The target is the ribosomal silencing factor RsfS from Clostridiaceae.

Target sequence: MINNTMETVKIIIKAIDEKKGLDIRILDINNVSNIADFFIIAHGKSTRQVKAIADEIEKSLKEKAVLLGHKEGYRDGKWILLDYIDVVVHVFTEDERAFYGVERVWKDAKDICLDNF

Starting nanobody, numbered sequentially along the chain: QVQLVETGGGLVQAGGSLRLSCAASGRGPGNYIMAWFRQAPGTEREFVALIPANGNARYADSVKGRFVISRDNDKNMAYLQMNSLKSEDTAIYYCGAIIRPGPGSIGSPSGVDYWGQGTQVTVSS

Backbone model:
Amino acid sequence: MINNTMETVKIIIKAIDEKKGLDIRILDINNVSNIADFFIIAHGKSTRQVKAIADEIEKSLKEKAVLLGHKEGYRDGKWILLDYIDVVVHVFTEDERAFYGVERVWKDAKDICLDNF
Amino acid sequence: QVQLVETGGGLVQAGGSLRLSCAASGRGPGNYIMAWFRQAPGTEREFVALIPANGNARYADSVKGRFVISRDNDKNMAYLQMNSLKSEDTAIYYCGAIIRPGPGSIGSPSGVDYWGQGTQVTVSS
Repeated sequence: MINNTMETVKIIIKAIDEKKGLDIRILDINNVSNIADFFIIAHGKSTRQVKAIADEIEKSLKEKAVLLGHKEGYRDGKWILLDYIDVVVHVFTEDERAFYGVERVWKDAKDICLDNF
Repeated sequence: QVQLVETGGGLVQAGGSLRLSCAASGRGPGNYIMAWFRQAPGTEREFVALIPANGNARYADSVKGRFVISRDNDKNMAYLQMNSLKSEDTAIYYCGAIIRPGPGSIGSPSGVDYWGQGTQVTVSS
């Protein structure tokens, strides 16, 4: 099932790109925690775009029978969390991303290069 | 596996000032989002302030303009400077570390991953 986790990440990255999501970061947290395998962080320019990115991720993973564990923040659209258990996705507006700087919480994680996708 | 220790609580007269410190230690992610909560008798823990590692601060409305949260990332310390203290600020103050931030839980007790033991602040008239 390790291969299924990386396939999930690839599908998420493609979905973010399809909706013009910005500054995609992929953090491999396996060496620092067993909470999840990967965190994925991106932003959109508006709450509407953030919602559209989240919707595309859900649609793409549902087509592959990958079930969402839970979702937070969709109504406001400033920060949406999608929990796929082994992969946790954060989609922000640019301002909300800058405020929290959540990728610094996991500074010791391996930053995965997008070029490998 | 993160340990948090608060210091600096005590008795202070209304209008006075107090500075709380929170030391974080143990294994875990670096630059936590650090937070202060408080609990008066007979109430639930309530949010006071938070500060991500980049230094941006957010406050509860009841303390804006009077309290200042800060942090020292090299020392894994967070501080709460409390000025113009009022009797309603009397509470046990808890330091919290957030390593799994989420929009539905940020600013609530359920969003805190590690708690300190708390320090008492008592404001007398």

All structures and outcomes here come from computed predictions of the interface, not from measurements of binding.

## Trial 1

Q: How does the binder fare with asparagine in place of Gly30 (CDR1) and aspartate in place of Gly104 (CDR3)?

A: The pair is predicted to be tolerated, with no real change, and the starting design remains the incumbent. Asp104 keeps the backbone hydrogen bond to target Glu72 and adds contact, but brings two negative charges together. These effects may cancel. Asn30 only grazes the target.

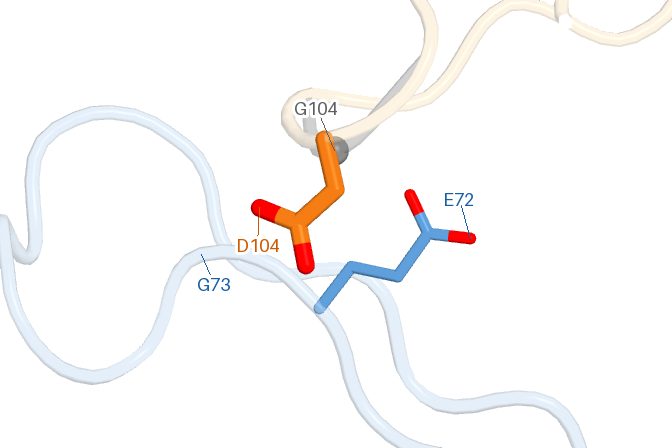
Aspartate in place of binder Gly104 near target Glu72 and Gly73, with old side chains gray, new ones orange and target residues blue. These views use one predicted model apiece and draw its polar contacts as dashes; some don't hold up in repeat predictions, and the text doesn't count them.

## Trial 2

Q: What follows from methionine in place of Gly102 and leucine in place of Pro103, both in CDR3?

A: The calculation strongly disfavors them. In the incumbent, Pro103 nestles against target Glu72, Gly73, Trp79 and Leu81. The variant cannot be placed reliably, so its contacts are unknown. Glycine and proline often shape tight turns, and this loop may depend on that shape.

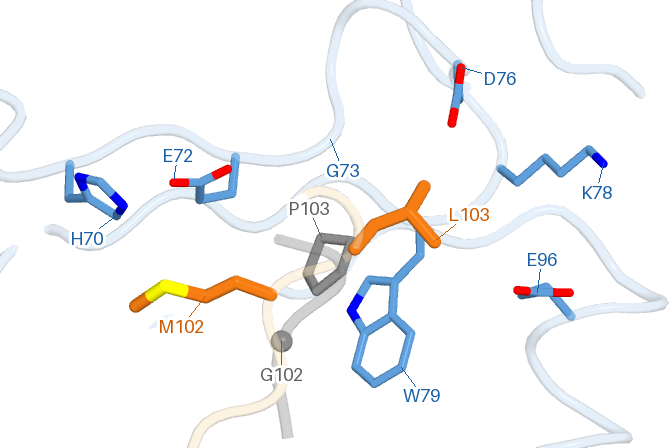
Leucine in place of binder Pro103 and methionine in place of Gly102, with target residues including Glu72, Gly73 and Trp79.

## Trial 3

Q: What about tryptophan in place of Pro52 and isoleucine in place of Asn56, in CDR2?

A: These swaps are predicted to be severely damaging. Pro52 ordinarily rests on target Phe99 and Tyr100, while Asn56 hydrogen-bonds to the backbone of target Ala98 and Phe99. No dependable binding arrangement emerges for the variant, though crowding by the new side chains is plausible.

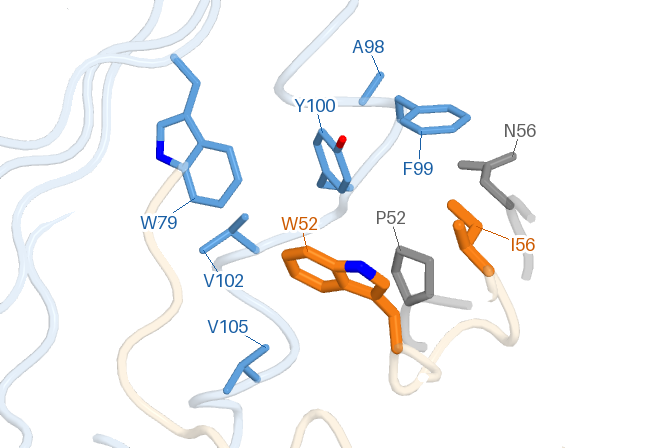
Tryptophan in place of binder Pro52 and isoleucine in place of Asn56, with target residues including Ala98, Phe99 and Tyr100.

## Trial 4

Q: What is the effect of serine in place of Gly30 (CDR1) and phenylalanine in place of Gly107 (CDR3)?

A: The pair is favored by the calculation and becomes the incumbent. Ser30 merely brushes target Arg104, and Phe107 brushes target Tyr100, so direct contact explains little. Elsewhere, binder Asn31 gains a hydrogen bond to target Arg104, binder Leu50 meets target Tyr100, and binder Arg58 forms a salt bridge with target Glu96, although binder Pro29 loses its contacts. Replacing flexible glycines may reposition the loops.

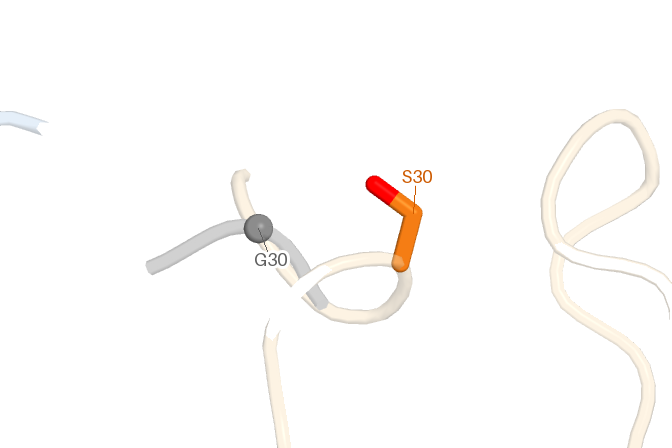
Serine in place of binder Gly30, with the old binder laid onto the new pose and no target residue near enough to draw.

## Trial 5

Q: How does the design respond to methionine in place of Ile33 (CDR1) and valine in place of Asn54 (CDR2)?

A: A large setback is predicted. Met33 reaches target Val105 and Val54 touches target Arg104, but valine cannot make Asn54's hydrogen bonds to the backbone of target Ala98 and Phe99. Binder Leu50 and Pro52 also lose contact with target Tyr100, suggesting that CDR2 sits less well.

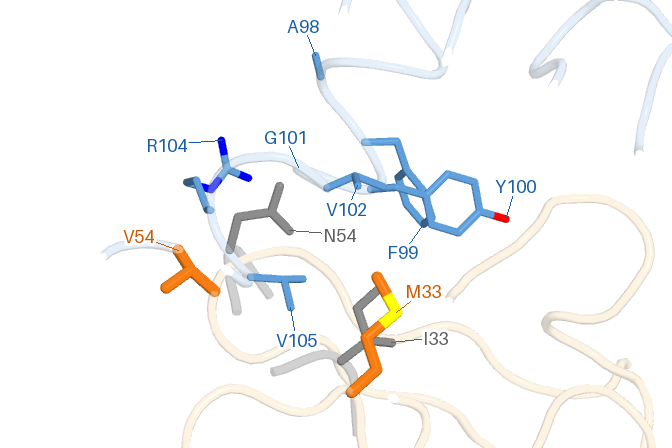
Valine in place of binder Asn54 and methionine in place of Ile33, with target residues including Ala98, Phe99, Arg104 and Val105.

## Trial 6

Q: What happens with aspartate in place of Ala53 (CDR2) and serine in place of Pro103 (CDR3)?

A: The combination is strongly disfavored by the calculation. Asp53 adds a salt bridge to target Arg104, and Ser103 hydrogen-bonds to the backbone of target Glu72 and Trp79. However, proline's contacts with target Gly73 and Leu81 disappear. The new polar bonds may not make up for the ring's fit and rigidity.

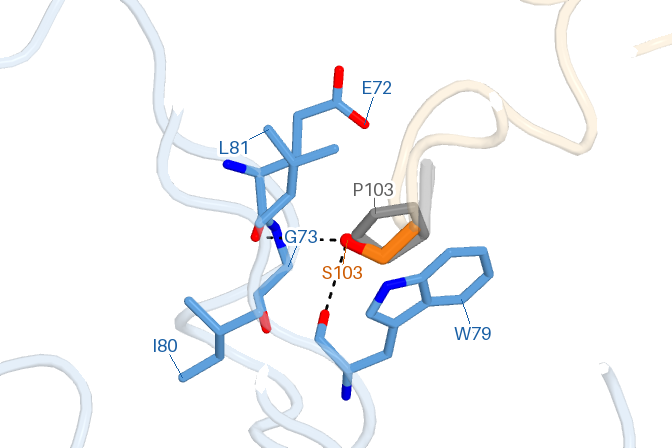
Serine in place of binder Pro103, with target Glu72, Gly73, Trp79, Ile80 and Leu81.

## Trial 7

Q: What comes of lysine in place of both Asn31 (CDR1) and Ser105 (CDR3)?

A: The two lysines are predicted to be damaging. Lys31 gives up the hydrogen bond to target Arg104 and puts a positive charge near target Lys107. Lys105, despite its complementary charge, loses serine's hydrogen bonds to target Glu72. Short, neutral polar groups seem better suited to both sites.

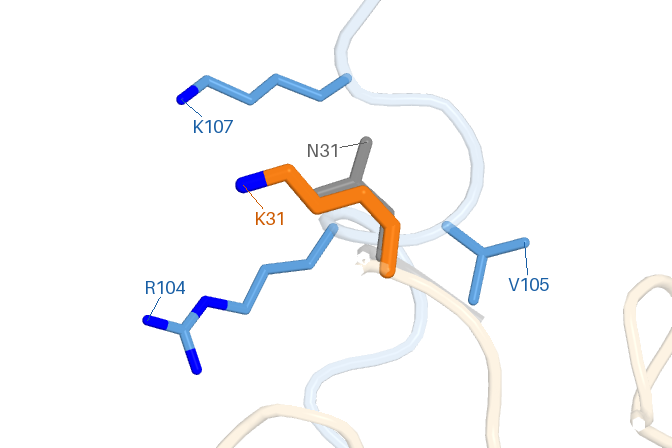
Lysine in place of binder Asn31, with target Arg104, Val105 and Lys107.

## Trial 8

Q: How do proline in place of Ile98 and valine in place of Pro101 affect CDR3?

A: The calculation disfavors them. Position 98 has little contact before or after. Pro101, however, lies against target Trp79, Val102 and Trp106, whereas valine only skims the surface. Proline rings suit aromatic faces, so that loss is a likely cause, though Pro98 could also distort the loop.

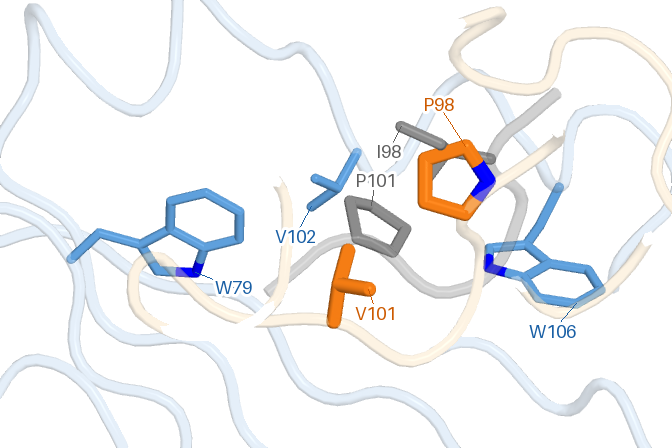
Valine in place of binder Pro101 and proline in place of Ile98, with target Trp79, Val102 and Trp106.

## Trial 9

Q: What results from lysine in place of Arg58 (CDR2) and proline in place of Ile99 (CDR3)?

A: This variant is disfavored by the calculation. Lys58 still touches target Phe99 but loses the salt bridge to target Glu96 and the hydrogen bond to target Tyr100, perhaps lacking arginine's reach and multiple donors. Pro99 loses the backbone hydrogen bond to target Trp106, consistent with proline having no amide hydrogen.

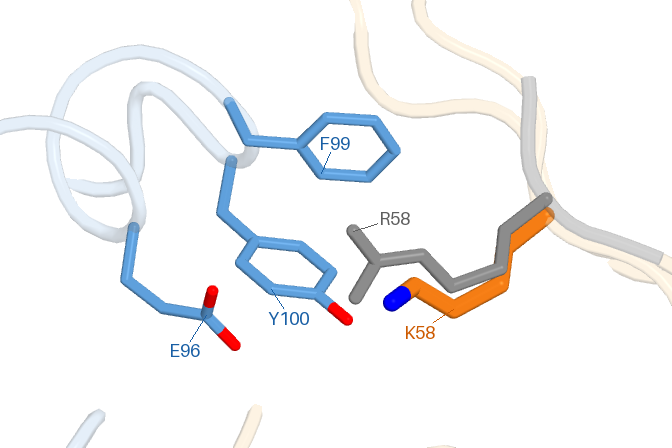
Lysine in place of binder Arg58, with target Glu96, Phe99 and Tyr100.

## Trial 10

Q: How does CDR3 fare with tryptophan in place of Ile99 and glutamate in place of Gly104?

A: The swaps are predicted to be advantageous, and both enter the incumbent. Trp99 preserves the backbone bond to target Trp106 while spreading across target Ser33, Phe39 and Trp106. Glu104 lies along target Glu72 and Gly73 and hydrogen-bonds to both, reaching the Gly73 backbone with a side chain longer than aspartate's. Either swap could account for the gain.

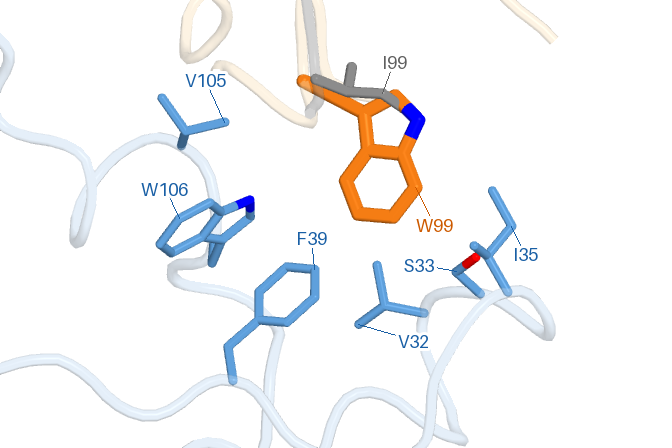
Tryptophan in place of binder Ile99, with target residues including Ser33, Phe39 and Trp106.

## Trial 11

Q: What about phenylalanine in place of Ala57 (CDR2) and histidine in place of Glu104 (CDR3)?

A: The prediction is that they are damaging. Phe57, like alanine, hardly reaches target Phe99. His104 retains only the backbone bond to target Glu72, and binder Ser105 loses its side-chain bond to that residue. A weakened polar network is the likely explanation.

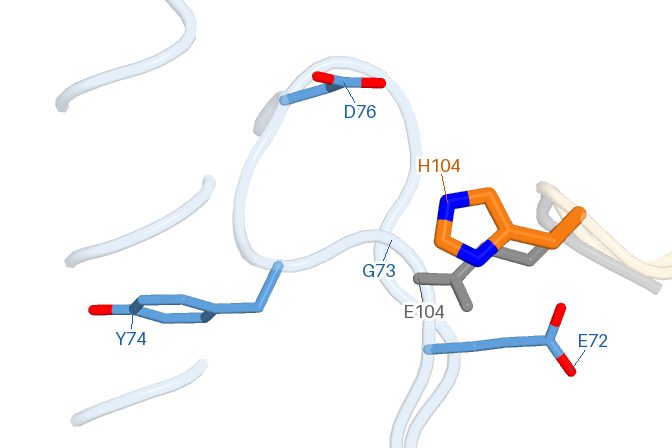
Histidine in place of binder Glu104, with target Glu72, Gly73, Tyr74 and Asp76.

## Trial 12

Q: What follows from tryptophan in place of Leu50 and leucine in place of Asn56, in CDR2?

A: The calculation disfavors this pair heavily. Trp50 still meets target Tyr100, but Leu56 loses asparagine's hydrogen bond and close fit to target Phe99. Binder Pro52 slips off target Tyr100, and binder Arg58 loses its salt bridge. Added bulk may be pushing CDR2 out of position.

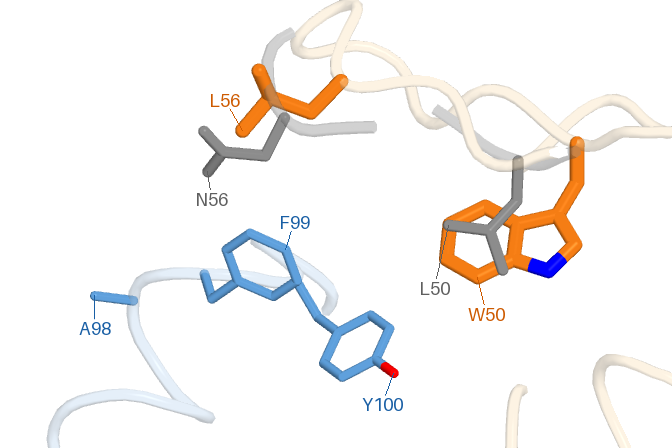
Leucine in place of binder Asn56 and tryptophan in place of Leu50, with target Ala98, Phe99 and Tyr100.

## Trial 13

Q: What is the effect of isoleucine in place of Arg58 (CDR2) and tyrosine in place of Glu104 (CDR3)?

A: Together they are predicted to be very damaging. Ile58 touches target Phe99 and Tyr100 but can form neither of arginine's polar links. Tyr104 loses the hydrogen bond to target Gly73, and binder Pro103 leaves target Leu81. New contacts from binder Asn31 and Trp99 apparently do not compensate.

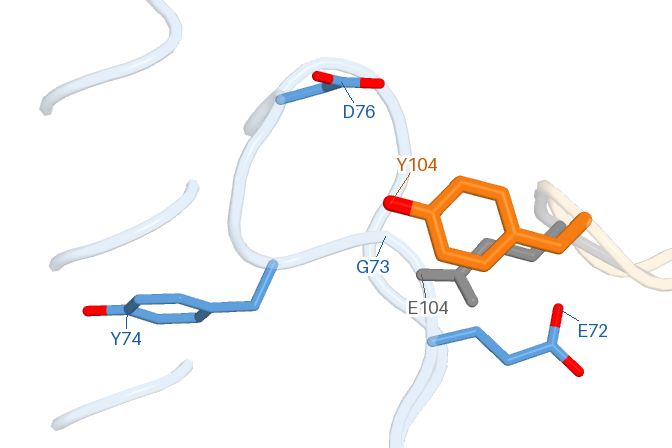
Tyrosine in place of binder Glu104, with target Glu72, Gly73, Tyr74 and Asp76.

## Trial 14

Q: What happens with isoleucine in place of Tyr32 (CDR1) and valine in place of Leu50 (CDR2)?

A: These swaps are disfavored by the calculation. Ile32 loses tyrosine's faint contact with target Val105. Val50 no longer reaches target Tyr100, and binder Arg58's salt bridge disappears. Alongside the tryptophan variant, this suggests that leucine is a suitable size for position 50.

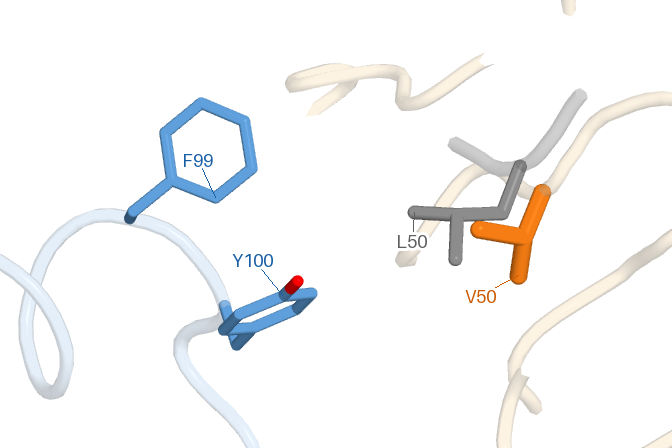
Valine in place of binder Leu50, with target Phe99 and Tyr100.

## Trial 15

Q: How does the binder fare with valine in place of Pro29 (CDR1), glycine in place of Asn56 (CDR2), and isoleucine in place of Trp99 and phenylalanine in place of Arg100 (CDR3)?

A: The set is favored by the calculation and becomes the incumbent. Arg100 touches only target Ile35, whereas Phe100 covers target Ser33, Ile35 and Phe39, taking over part of Trp99's mostly nonpolar patch. The restored Ile99 keeps the backbone bond to target Trp106.

Binder Gly56 and Asn54 make no hydrogen bond to target Phe99, but binder Leu50 and Pro52 now lie against it. Those bonds thus seem dispensable, and bulk may better explain the earlier results at position 56. Position 29 stays clear of the target, and no single swap can be credited.

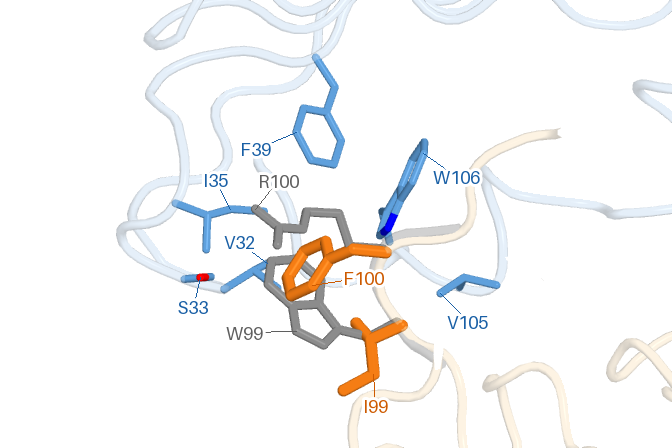
Isoleucine in place of binder Trp99 and phenylalanine in place of Arg100, with target residues including Ser33, Ile35, Phe39 and Trp106.

## What the predictions favor

The best design overall is that of trial 15, which is strongly favored over the start and has a confidently predicted interface. It carries Val29, Ser30, Gly56, Phe100, Glu104 and Phe107.

Final sequence: QVQLVETGGGLVQAGGSLRLSCAASGRGVSNYIMAWFRQAPGTEREFVALIPANGGARYADSVKGRFVISRDNDKNMAYLQMNSLKSEDTAIYYCGAIIFPGPESIFSPSGVDYWGQGTQVTVSS

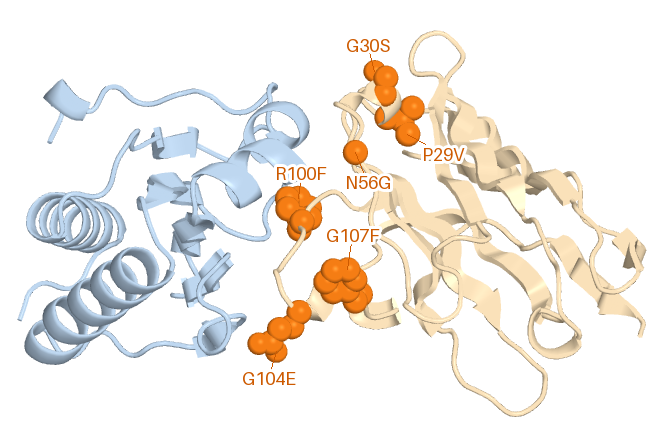
The whole final complex, with the target pale blue, the binder pale orange and side chains that differ from the start as orange spheres.

Because swaps come in groups, preferences at single positions are inferences. In CDR3, the predictions favor an aromatic residue at 99 or 100 over target Ser33 and Phe39, with position 99 free to make its backbone bond to target Trp106. They favor prolines at 101 and 103 against target Trp79 and its neighbors, followed by Glu104 and Ser105 to hydrogen-bond with the target's Glu72–Gly73 segment.

In CDR2, they favor the moderately sized, nonpolar Leu50 and Pro52 against target Phe99 and Tyr100, with Arg58 linking target Glu96 and Tyr100. In CDR1, neutral Asn31 suits target Arg104.

The changes to avoid, by these predictions, are bulky side chains at binder 50, 52 or 56, valine at 50 or 54, lysine at 31 or 105, proline at 99, aromatic rings at 104, and replacement of Arg58, Pro101 or Pro103.